Interviewer: The target is a Fis family transcriptional regulator from Paraburkholderia.

Target sequence: MNGPKKLDAYRVGGAPLTKAMLLPPTPASARELSLRNHLAVAACRSGNGNRALLRELFAIACLSYFLREAGFAFGPDSLYAEVQGALERSVERCSTDEPWELDEPDGVALGRLVTIYDRQFSTAPMYVMDGAHKRLKRLSVGEWRFPWARRSPAPEQSVDPSAPAAPEQSDDPSGS

Starting minibinder sequence: MTTREKIKEELKEMLERGEPISKDTLFLLAVVYKASAGYEEELRELMAEKIKIGKKKHGIKNL

Designer: All structures and binding changes here are predicted by a computational model, and none is measured.

Interviewer: What does the binder mutation I7S do in the first trial?

Designer: Predicted binding is essentially unchanged, so the starting sequence remains the working design. I7, in the binder's first helix, rests against target L35, H38 and L39. The smaller serine still reaches H38 and L39 but gives up L35, and binder T3 leaves target A42, at no evident cost.

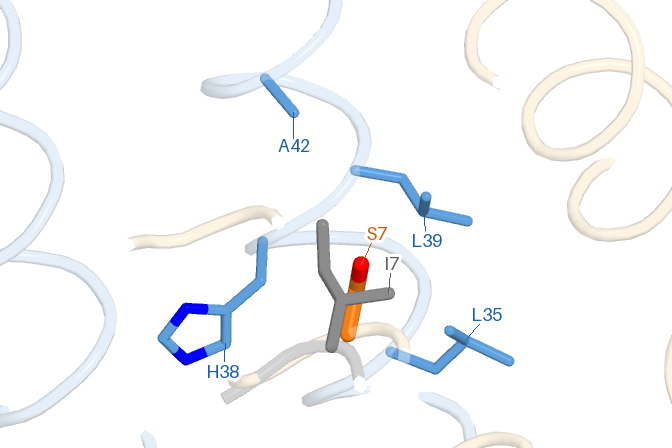
Binder mutation I7S near target L35, H38, L39 and A42, with the old side chain gray, the new one orange and target residues blue. Each close-up shows one of several predicted models, with close polar atoms joined by dashes; the text counts only contacts that most of the models share.

Interviewer: And E13K, further along that helix?

Designer: It is predicted to be about neutral and is not kept. Glutamate and lysine both lie against target R31, despite their opposite charges. Nearby, binder E10 loses a hydrogen bond to target S34 but also escapes the negative charge of target D118, changes that may offset each other.

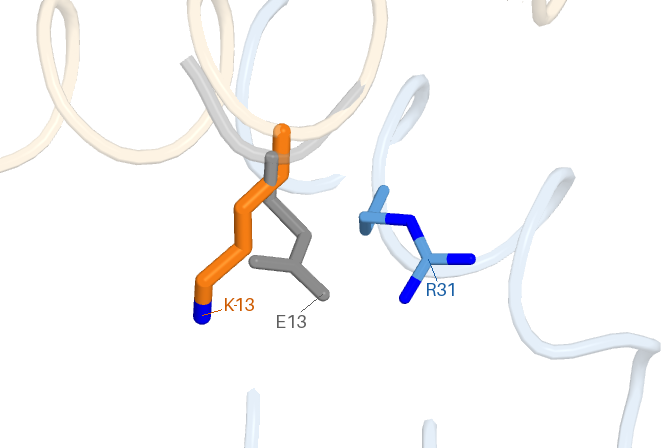
Binder mutation E13K beside target R31.

Interviewer: What happens with L28V, in the second helix?

Designer: That brings a large predicted loss. Binder L28 makes hydrophobic contact with target L39 and L53, whereas the valine variant cannot be placed reliably on the target. Valine is shorter and less suited to a helix, so it may fail to reach those leucines. L28 stays.

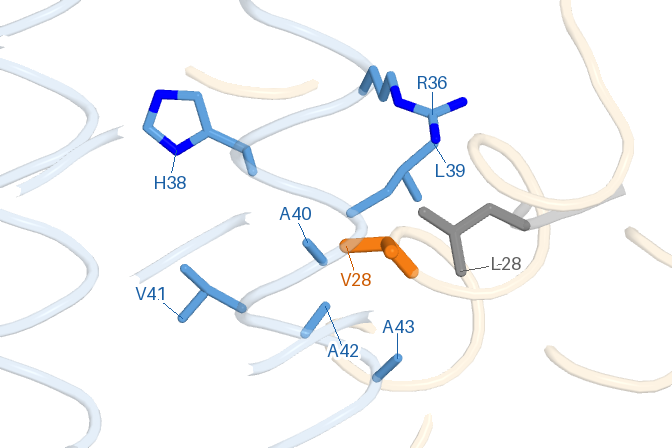
Binder mutation L28V, overlaid on the earlier design's pose, near target R36, L39, A40 and A43.

Interviewer: How about E10R, back in the first helix?

Designer: It is predicted to stabilize the complex greatly, and it enters the working design. Arginine preserves the glutamate's hydrogen bond to target S34 and its contacts with S34 and L35, and also touches target R31. Where the glutamate sat close to the like charge of target D118, arginine forms a salt bridge. Turning repulsion into attraction is the likely source of the gain.

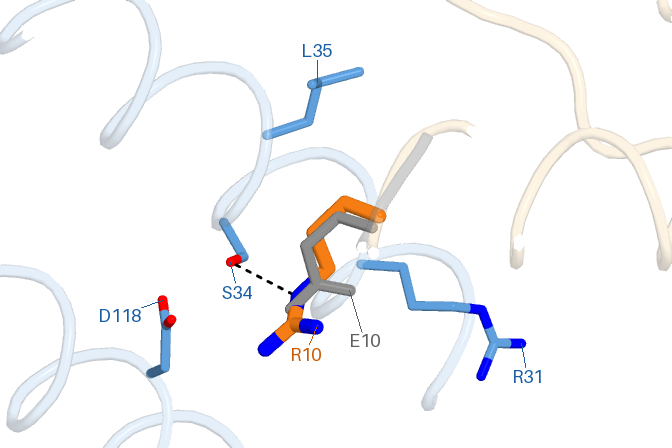
Binder mutation E10R with target R31, S34, L35 and D118.

Interviewer: With R10 in place, what does T3Y do?

Designer: The result is a predicted loss, so threonine stays. Near the start of the first helix, T3 fits against target H38, V41 and A42. Tyrosine keeps A42 but trades the other two for target R45, while binder I7 loses target L35. The ring may be too bulky for the space threonine occupies.

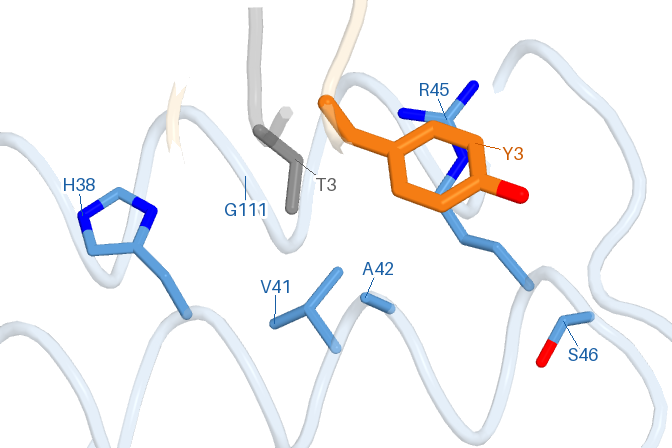
Binder mutation T3Y among target H38, V41, A42 and R45.

Interviewer: What about E19Q, in the loop after that helix?

Designer: Predicted binding holds about level, and E19 is retained. The glutamate touches target A28 and forms a salt bridge with target R31. Glutamine still touches A28 and makes hydrogen bonds to its backbone and to R31, although binder E13 loses contact with R31. The new bonds plausibly compensate for the missing bridge.

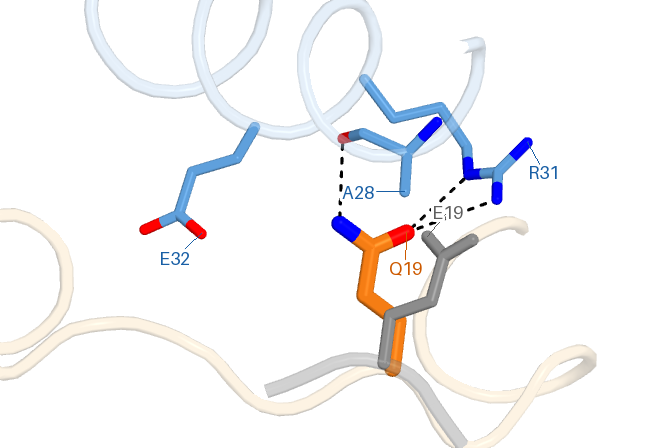
Binder mutation E19Q near target A28, R31 and E32.

Interviewer: How does M14Q fare?

Designer: It is predicted to destabilize the complex severely and is dropped. From the first helix, M14 lies across target R31, E32 and L35. With glutamine, no dependable bound arrangement emerges. The two side chains are similar in length, which suggests that methionine's nonpolar character matters here.

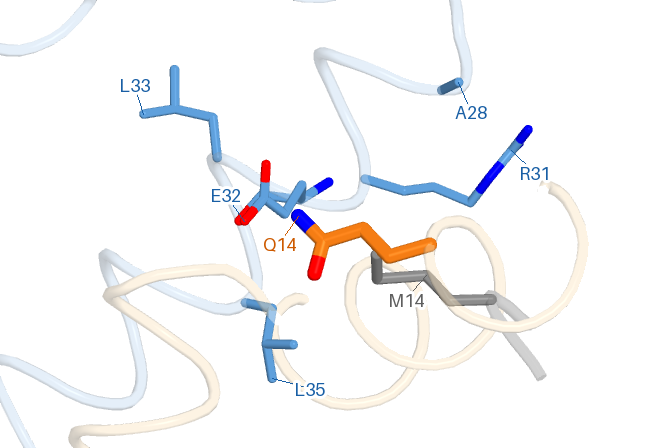
Binder mutation M14Q, overlaid on the earlier design's pose, near target R31, E32 and L35.

Interviewer: What comes of combining R10V/E13W/D24Y/A35Q?

Designer: Together they give a predicted loss, and none is carried forward. Binder V10 touches only target R31, giving up S34, L35 and the D118 salt bridge. Binder W13 stays against R31, while binder R17 leaves it. In the second helix, two marginal positions engage more closely: Y24 meets target R36 and hydrogen-bonds to target E56, and Q35 meets target S46 and N48. Removing the arginine may outweigh those additions, but this trial cannot separate the effects.

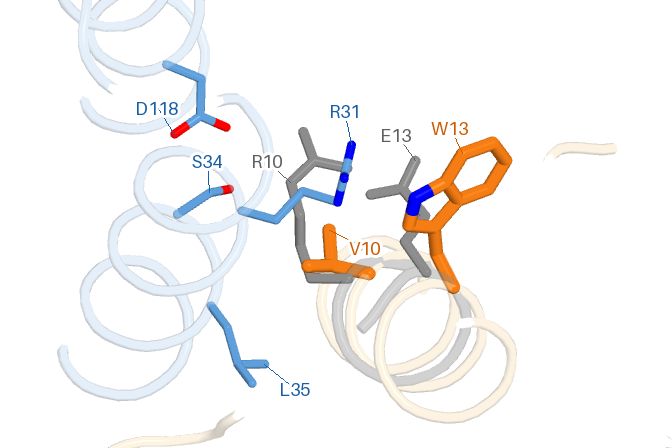
Binder mutations R10V/E13W with target R31, S34, L35 and D118.

Interviewer: And the combination I7F/R17Q/S22D/A35I?

Designer: The predicted loss is large, so the working design stands. Beforehand, binder I7 sits against target L35, H38 and L39, binder R17 lies by target R31, and binder S22 hydrogen-bonds to target E32. Binder A35 only grazes target S46 and N48. The variant has no trustworthy placement, so crowding by phenylalanine or repulsion between aspartate and E32 remain conjectures.

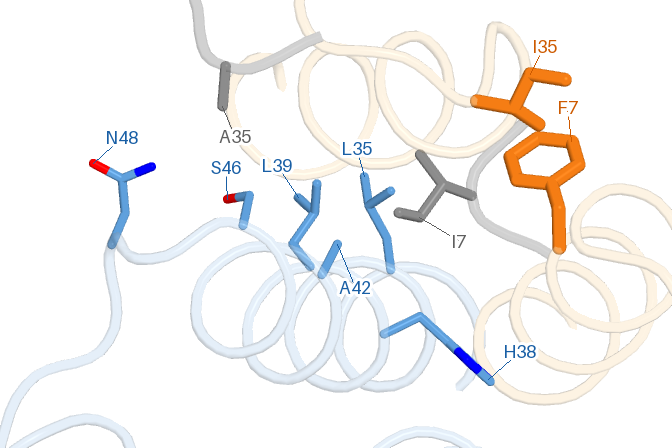
Binder mutations I7F/A35I, overlaid on the earlier design's pose, near target L35, H38, L39, S46 and N48.

Interviewer: What about K6Y/I7L/E13T/M14R, all in the first helix?

Designer: This set is predicted to destabilize the complex strongly and is discarded. The original residues cover target R31, E32, L35, H38 and L39, and the variant's position is too uncertain to assign new contacts. Putting a charge in place of binder M14 is a reasonable suspect given M14Q, though any of the four could contribute.

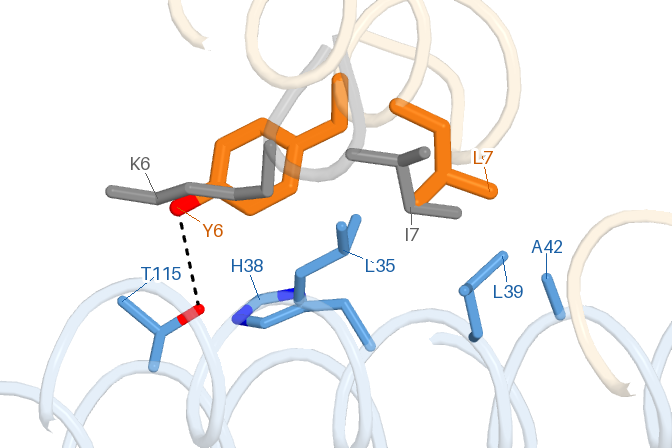
Binder mutations K6Y/I7L with target L35, H38, L39, A42 and T115.

Interviewer: Where does R10G/D24H/L29M/V32A lead?

Designer: To a predicted loss, leaving the working design as it is. Binder G10 has no lasting contact with the target, and binder M14 loses target L35. In the second helix, H24 leans on target R36 and M29 keeps target L39. Binder A32 loses L39 but retains target A42 and A43 and adds a backbone hydrogen bond to target S46.

Elsewhere, binder E13 gains a salt bridge to target R31, binder L28 reaches target R36, and binder V31 gains a backbone hydrogen bond to target N48. These apparently fail to replace what is lost, including the D118 bridge, but no single mutation can be blamed.

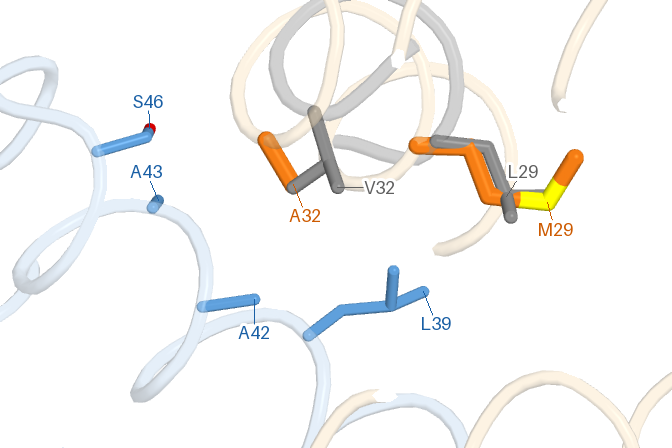
Binder mutations L29M/V32A with target L39, A42, A43 and S46.

Interviewer: What does S22D do by itself?

Designer: It produces a large predicted loss, so serine stays. From the binder's loop, S22 hydrogen-bonds to target E32 through both backbone and side chain. Aspartate keeps only the backbone bond and sets a negative charge beside E32. Binder R10 also loses its packing against target S34, and binder E13 leaves target R31. Replacing a hydrogen bond with repulsion probably does the damage, and may contribute in the earlier combination containing S22D.

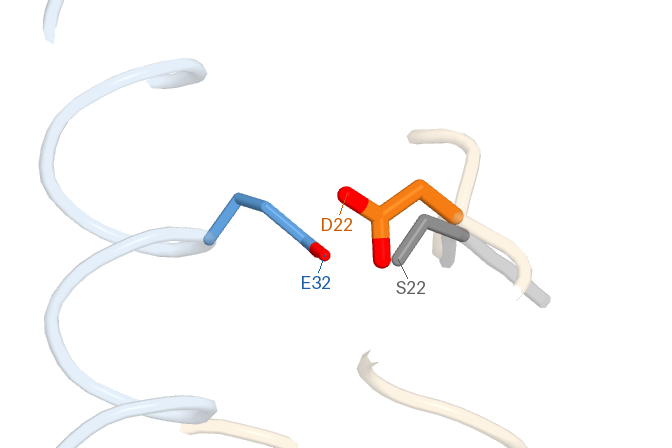
Binder mutation S22D beside target E32.

Interviewer: And D24E, in the second helix?

Designer: There is no appreciable predicted change, and D24 remains. Both acidic side chains only brush target R36, so the extra length seems to add nothing.

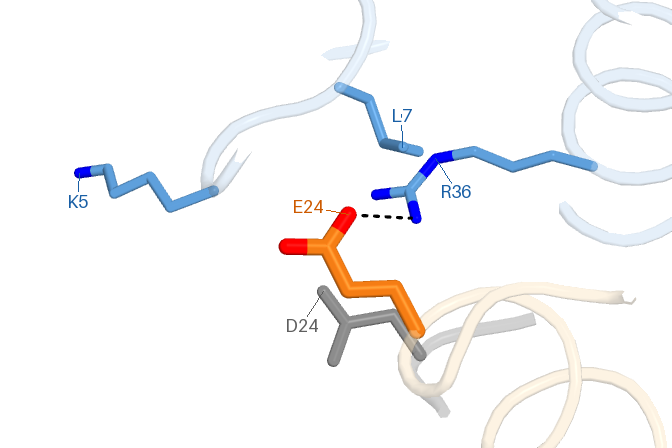
Binder mutation D24E near target K5, L7 and R36.

Interviewer: How does E13Y turn out?

Designer: It is predicted to destabilize the complex and is not adopted. Tyrosine rests against target R31 as glutamate does, while binder R17 loses its contact with R31. Those small differences do not clearly explain the result.

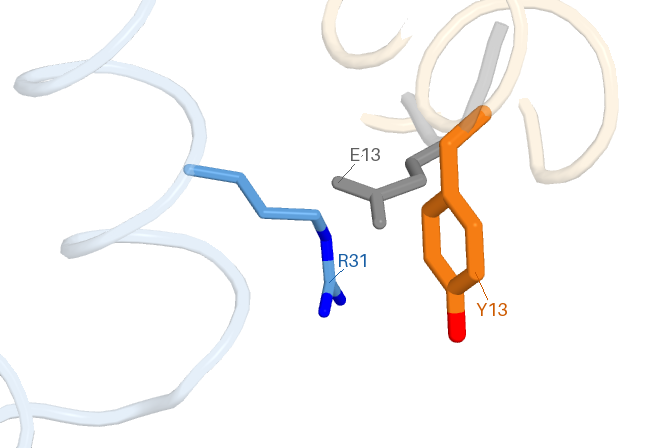
Binder mutation E13Y beside target R31.

Interviewer: What happens with I7T?

Designer: A predicted loss follows, so isoleucine stays. Threonine keeps target L35 and L39 but loses H38. Serine, tolerated here earlier, keeps H38 and loses L35, hinting that the histidine contact matters more. That inference is tentative, because the serine trial precedes E10R.

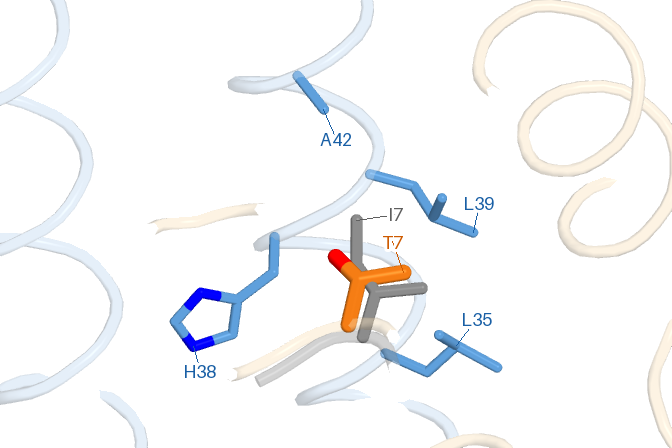
Binder mutation I7T with target L35, H38, L39 and A42.

Interviewer: And K6M/E13I/A37G/K57A?

Designer: These give a large predicted gain, and all four join the working design. Binder M6 lies against target H38 as lysine does, and binder I13 takes over the glutamate's contact with target R31. Binder positions 37, in a loop, and 57, in the third helix, make no consistent target contact before or after. Binder T25 gains target R36, while binder R17 leaves R31.

Nonpolar side chains may fit better against the histidine ring and the arginine's carbon chain. Still, the contacts hardly explain a gain this size, and no individual mutation can take the credit.

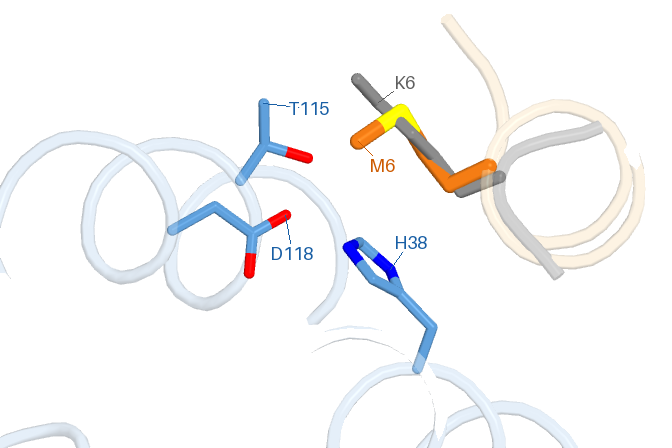
Binder mutation K6M with target H38, T115 and D118.

Interviewer: Which design is best overall?

Designer: The one carrying K6M/E10R/E13I/A37G/K57A, which shows a large predicted gain over the start and a confidently modelled interface.

Final sequence: MTTREMIKERLKIMLERGEPISKDTLFLLAVVYKASGGYEEELRELMAEKIKIGKKAHGIKNL

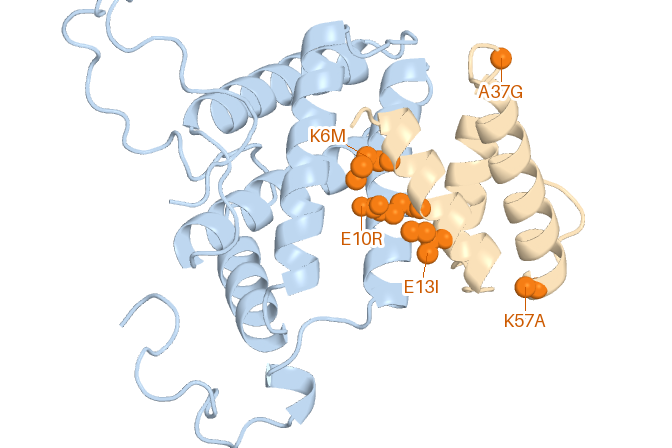
The whole final complex, with the target pale blue, the binder pale orange and side chains that differ from the start as orange spheres.

Interviewer: What does this target want from a binder?

Designer: The predictions favor nonpolar cover along the target's helical surface at L35, H38, L39 and A42, supplied by binder I7, L11, M14, L28, L29 and V32, with a compact threonine at position 3. Methionine at 14 and leucine at 28 look especially important. Around that patch, they favor matched polar partners: arginine at binder position 10 for target D118 and S34, and hydrogen-bond donors at binder S22 and T25 for target E32. Binder M6 and I13 are supported only as a group with G37 and A57, while position 19 tolerates glutamine and position 24 accepts either acid.

On the binder, the predictions argue against negative charge facing target E32 or D118, tyrosine at 3 or 13, threonine at 7, a polar replacement at 14, and shortening the leucine at 28.